Reading substitutions in a minibinder for RimP

The target is the ribosome maturation factor RimP N-terminal domain-containing protein from Mycoplasmatota: MNWENLLKKEFGEIILETKKINENGMIILDVKINSHDSKIVEKYTYLINNFIDRKVNTNLDFDYLSVSSAGLKIDYKIDELDKLINEYVEIYLNKSLNKKDLFIGQLLQNEENSILLKWNDKGQFKKQVITKDLISKIKKHIKI

The starting design is a 64-residue minibinder: MTEEEYEIVQRLRRRLMVLIFQLEFEIARTGSREAREALAQAKSLLAELPPMANVVVIRRRPRQ

Backbone model:
């Protein structure tokens, strides 16, 4: 059964990838969806499971359904900064600025040659302009 | 955390959830004390994983 075609037809673009995985003889239908909200992942798990129940007029070719968020993009290039506006980011520098080589904060503006970052300096929010030629690495800041 | 680390955590959560279903099934059929102990350990490990790797697993019936 071509589950990817069936799921994409029923649920549309939220279905990013569907494949079967064999783990120790157990066949898992592994579905990646376009959401990082746990409530949405849970909701779609049950919607997909119910759809499978309605579609079954033959034996299933898998033992478990696994629905998960697609991979998280963490590493960003300078030309991708527009995607991070208003997101929390980690800005690594190739030389220190104000005795710091790492700024963590909210990306407020992305200009041609600089960015504006709101960061927390010992309980006080400050705004810092960082020229792009100082930036060595950009990461989306993920709280664990 | 890196994109690879996120994917690893996701796979571990999926594998633990499948293992938990298998252990629960074995306990229901046999009453195995060893399976009950392994189940408690698997649940403890699952609880220690970072929560941001959203994975939900549902057991389907065995194939015929």

The site centers on the target strand from Tyr64 to Ser69. A binder strand pairs with it and reaches the target helix bearing Thr45, Asn49 and Asp53, while the binder's first helix lies across the sheet, from Leu72 to Met26. All structures and binding effects here, however plausible, are computed rather than measured. Each variant is built on the baseline, the best design so far, and compared with it.

Is M1Q with V55S and V57M an upgrade over the starting design?

Prediction: No, it's a large downgrade. On the binder strand, Ser55 still meets target Ser68 but offers less nonpolar surface, and Met57 trades target Ser66 for Ile28. Binder Gln10 loses its hold on target Ser68 and Ser69, while position 1 stays peripheral. No single substitution can be blamed.

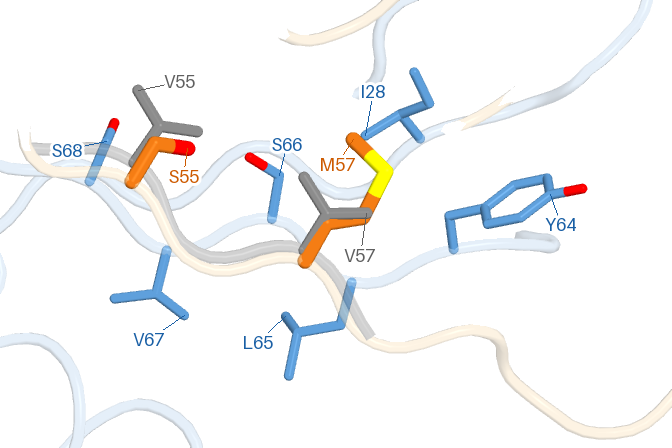
V57M and V55S near target Ile28, Tyr64, Ser66 and Ser68, with old side chains gray, new ones orange and target residues blue. These views use one predicted model apiece and draw its polar contacts as dashes; the text follows the consensus of the predictions, so the two can differ.

Do Q10E, I58E and R59L together push affinity up or down?

Prediction: Down, a long way. Binder Glu10 forms a salt bridge with target Lys32 but drops the hydrogen bond to the Ser69 backbone. In the binder loop, Leu59 keeps target Tyr64, while Glu58 loses isoleucine's packing against target Tyr46 and Asn49. A new salt bridge does not guarantee a net gain.

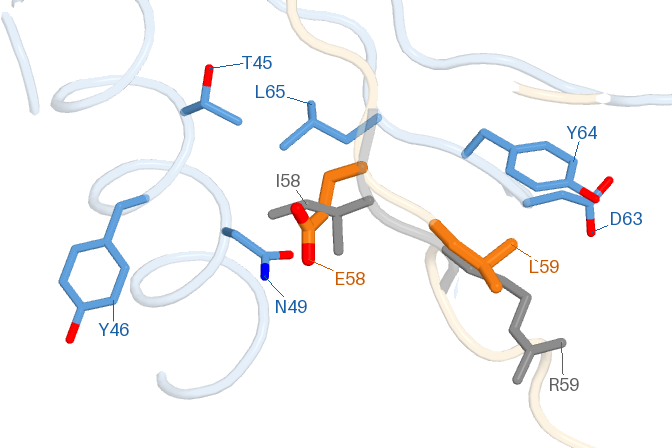
I58E and R59L near target Thr45, Tyr46, Asn49 and Tyr64.

Does combining R14H, P50V and R60L compromise binding?

Prediction: Yes, severely. The binder cannot be placed reliably, so the new contacts are unknown. Its Arg14 had paired with target Glu23, and Arg60 with target Asp53. Removing both positive charges is a plausible cause, though the loop substitution at Pro50 may contribute.

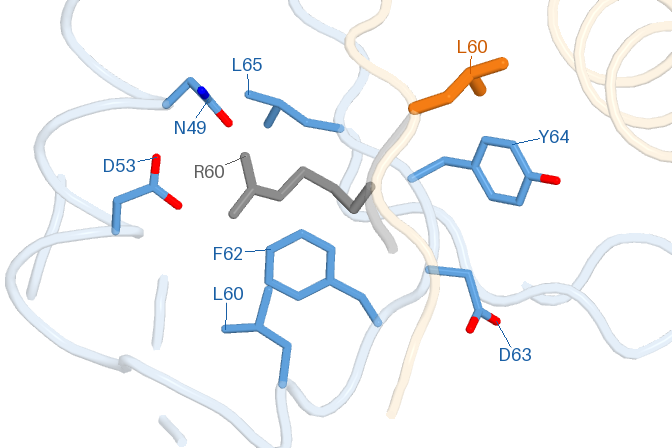
R60L near target Asn49, Asp53, Phe62 and Asp63.

True or false: V56F, R60N and R63I would boost affinity.

Prediction: False; affinity goes down. Binder Asn60, short and neutral, keeps none of arginine's contacts, and Ile63 finds no lasting partner. Phe56 lies against target Ile28 and Tyr64, giving up the backbone pairing with Val67, which suggests a disturbed strand.

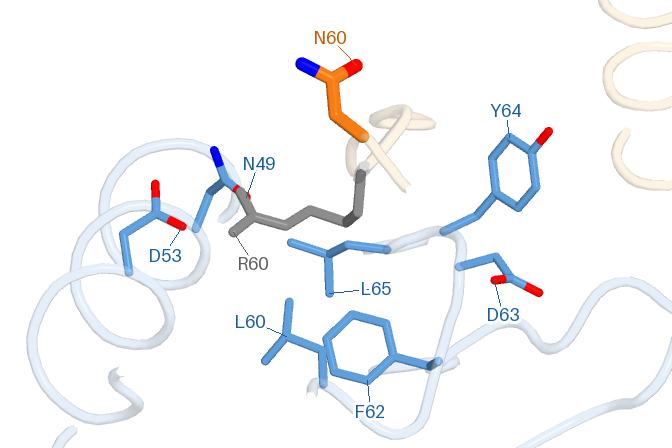
R60N near target Asn49, Asp53, Leu60 and Asp63.

Is Y6R an upgrade over the baseline?

Prediction: No, it's a downgrade. Tyr6, on the binder's first helix, rests against target Gly71 and Leu72. Arginine instead hydrogen-bonds to the target's Ser69 backbone, and the binder shifts. A flat ring probably covers this loop better than a flexible, charged chain.

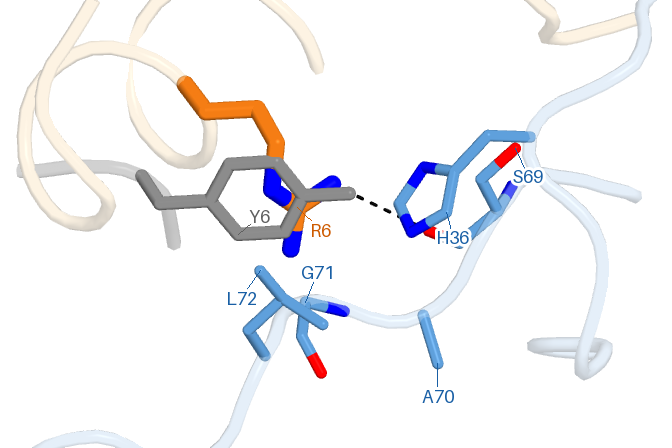
Y6R near target Ser69, Gly71 and Leu72.

What is your view: do V55P, R63S and Q64Y raise affinity or lower it?

Prediction: They lower it sharply. Binder Pro55 only grazes target Ser68, where valine had packed, and the new tail residues add little. Proline lacks a backbone NH and may distort the strand, although its effect is not isolated.

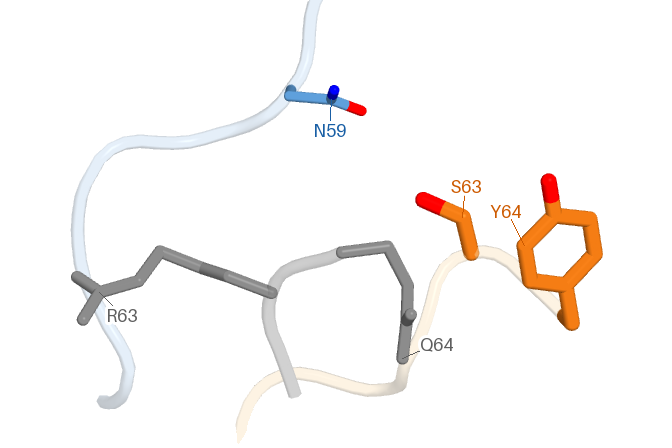
R63S and Q64Y near target Asn59, with the old binder laid onto the new pose.

Does the set Q22E, I58T and R60K compromise binding?

Prediction: No, it's an improvement, and all three substitutions enter the baseline. On the binder helix, Glu22 keeps target Met26 and adds packing and a hydrogen bond with Tyr64. Binder Lys60 preserves arginine's links to target Asn49 and Asp53, while Thr58 makes little contact.

The binder strand also appears to slide by one residue. Ala53 takes over from Asn54 at target Ser69, Val55 from Val56 at Val67, and Val57 from Ile58 at Leu65. The credit belongs to the set as a whole.

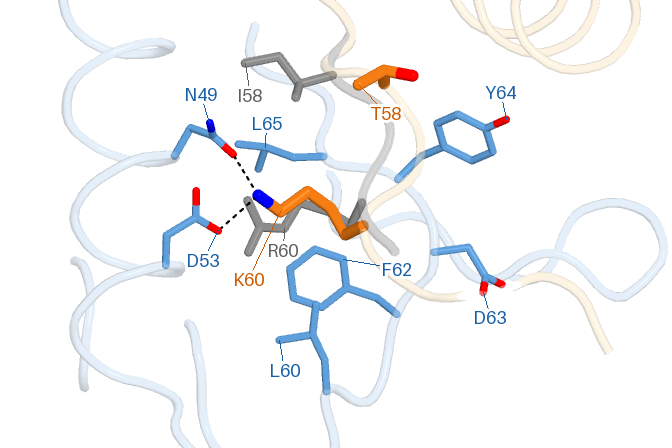
R60K and I58T near target Asn49, Asp53, Asp63 and Tyr64.

True or false: N54P would boost affinity.

Prediction: False; affinity falls steeply. Binder Asn54 had rested on target Ser68. Proline moves to target Ser38, Val41 and Ser69, and binder Val56 pairs with target Val67 again, so the strand seems to slip back. Binder Gln10 also loses its hydrogen bonds to target Ser68 and Ser69. Proline may not fit the newer alignment.

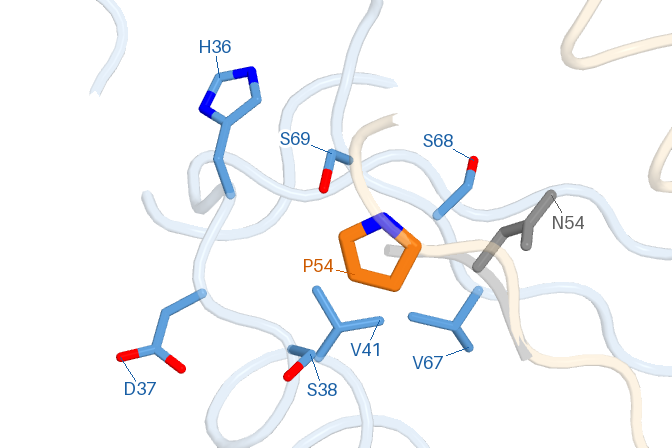
N54P near target Ser38, Val41, Ser68 and Ser69.

Is R15N an upgrade over the baseline?

Prediction: No, it's a sideways move, and Arg15 stays. This binder helix residue lies against target Glu23, which the shorter asparagine only brushes. That contact seems dispensable, perhaps because binder Arg14 already pairs with the same glutamate.

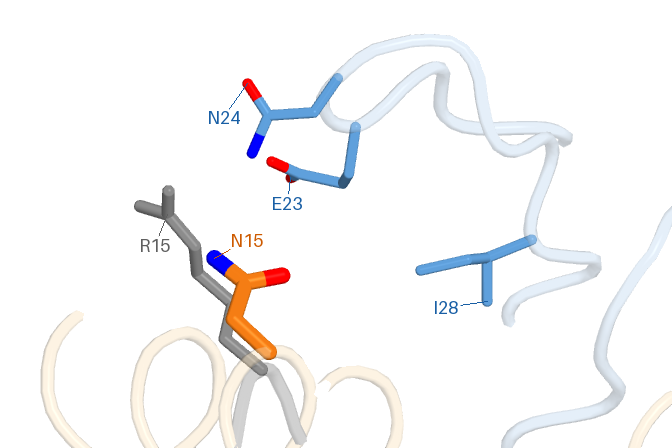
R15N near target Glu23, Asn24 and Ile28.

Would you expect Y6N, Q10N and R59N to move affinity up or down?

Prediction: Down. Binder Asn6 and Asn10 both hydrogen-bond to target Ser69, but position 6 lets go of target Leu72 and the binder shifts. Asn59 loses arginine's salt bridge with target Asp63 and its packing against Tyr64. The new polar contacts apparently cannot make up the difference.

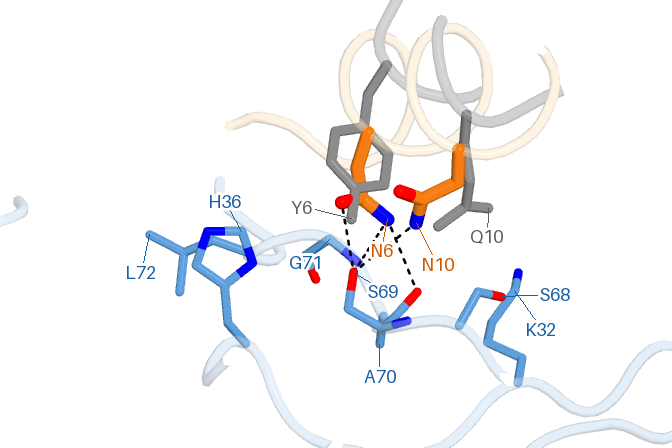
Y6N and Q10N near target Ser68, Ser69, Gly71 and Leu72.

Does Y6E compromise binding?

Prediction: Yes, heavily. Binder Glu6 abandons target Gly71 and Leu72 and only skims Lys73. Binder Glu3 gains a salt bridge with target Lys139, but losing the ring's packing probably matters more, as with arginine.

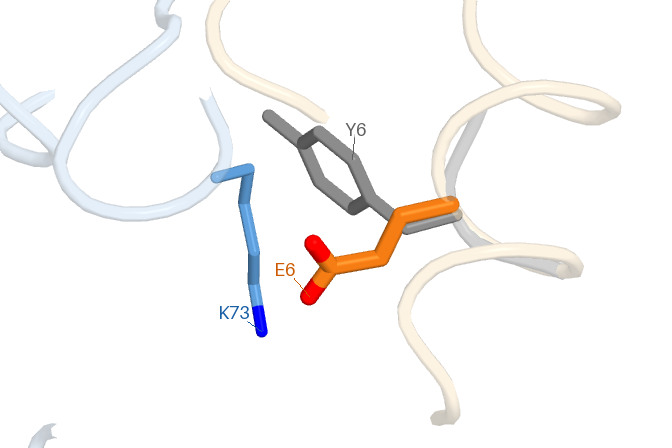
Y6E near target Lys73, with the old binder laid onto the new pose.

True or false: M1E, P50F and R63T would boost affinity.

Prediction: False; affinity drops a great deal. These binder positions have little target contact before or after, so local contacts do not explain it. The effect may be indirect, since binder Arg14 loses its salt bridge with target Glu23 and binder Glu22 its packing against target Tyr64.

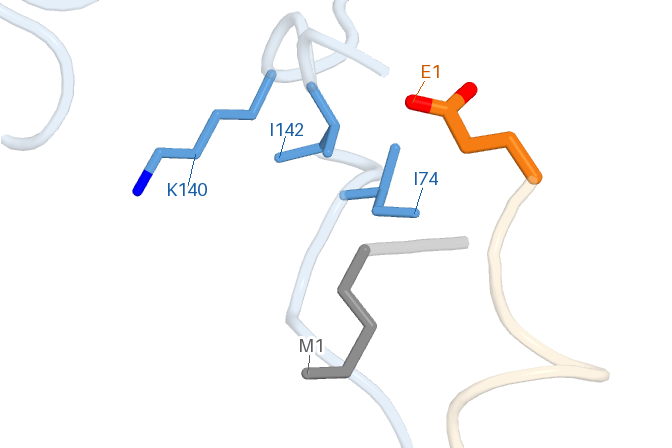
M1E near target Ile74, Lys140 and Ile142, with the old binder laid onto the new pose.

Is V18Y an upgrade over the baseline?

Prediction: No, it's a major downgrade. Val18, on the binder helix, sits against target Met26 and Tyr64. Tyrosine keeps both and adds Ile28, but binder Arg14 loses its salt bridge with target Asp30, and the strand seems to return to its earlier alignment. The ring is probably too bulky here.

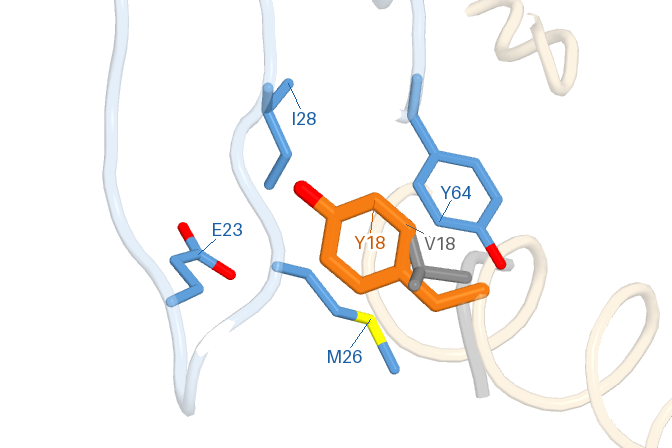
V18Y near target Met26, Ile28 and Tyr64.

Which way do you think F21H pushes affinity?

Prediction: Up, and His21 joins the baseline. Both rings lie against target Tyr64, with histidine the smaller and more polar. Farther along the binder helix, Tyr6 gains a hydrogen bond to the target's Gly71 backbone. The helix may settle differently, but the contacts at position 21 do not explain the gain.

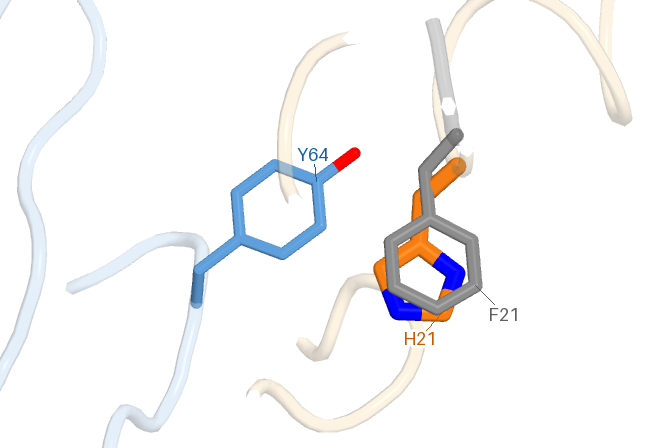
F21H beside target Tyr64.

Does combining Y6R, N54Q and V55A compromise binding?

Prediction: Yes, it does. Binder Arg6 makes only glancing contact with the target loop around Gly71. Gln54 still meets target Ser68, and Ala55 keeps its pairing with target Val67 but no longer reaches Glu42. Y6R was unfavorable alone, so the strand substitutions need not be at fault.

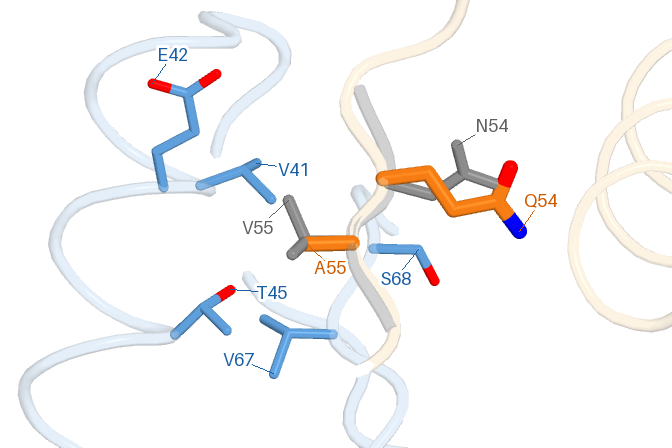
V55A and N54Q near target Glu42, Thr45, Val67 and Ser68.

True or false: Y6F would boost affinity.

Prediction: False; affinity goes down. Binder Phe6 still covers target Gly71 and Leu72 and also reaches His36 and Ser69, but the hydrogen bond to the Gly71 backbone disappears. Tyrosine's hydroxyl therefore seems to matter along with its ring.

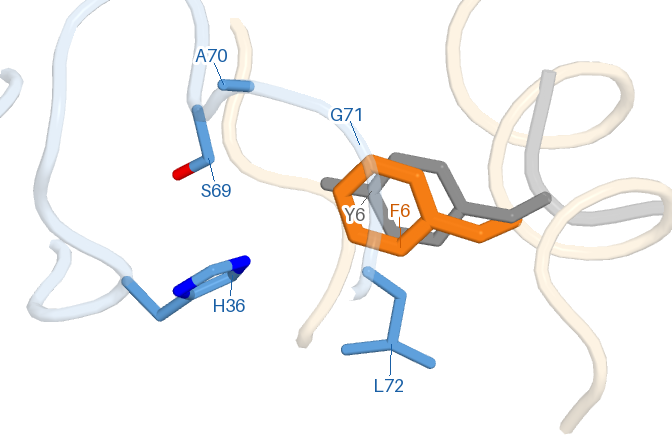
Y6F near target His36, Ser69, Gly71 and Leu72.

The best design carries F21H, Q22E, I58T and R60K, has a confidently modelled interface, and is predicted to bind far better than the start: MTEEEYEIVQRLRRRLMVLIHELEFEIARTGSREAREALAQAKSLLAELPPMANVVVTRKRPRQ

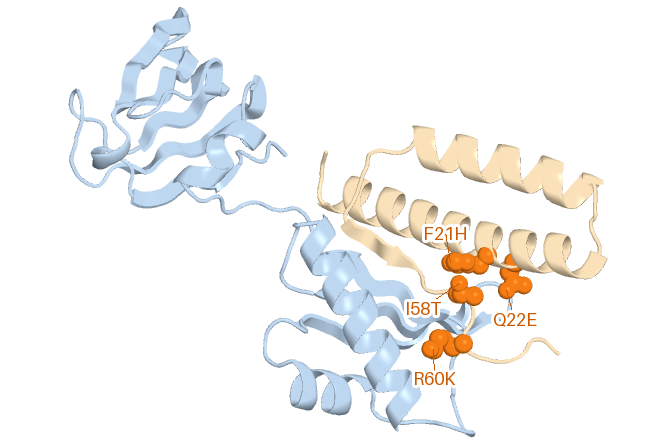
The final complex, with the target pale blue, the binder pale orange and side chains that differ from the start as orange spheres.

The predictions favor a binder strand whose Ala53, Val55 and Val57 pair with target Ser69, Val67 and Leu65, with these small nonpolar side chains against the target helix. Beyond the strand, they favor positive charge, with binder Arg59 at target Asp63 and Lys60 at target Asp53, though neither is tested alone.

On the binder helix, the models prefer tyrosine at position 6, compact valine at 18 and histidine over phenylalanine at 21. The best design also keeps Gln10 hydrogen-bonded to target Ser68 and Ser69, Arg14 paired with target Glu23 and Asp30, and Glu22 bonded to target Tyr64. Position 15 tolerates asparagine. The predictions argue against proline in the strand, a bulky ring at 18, and giving up the packing of Tyr6 for a polar contact.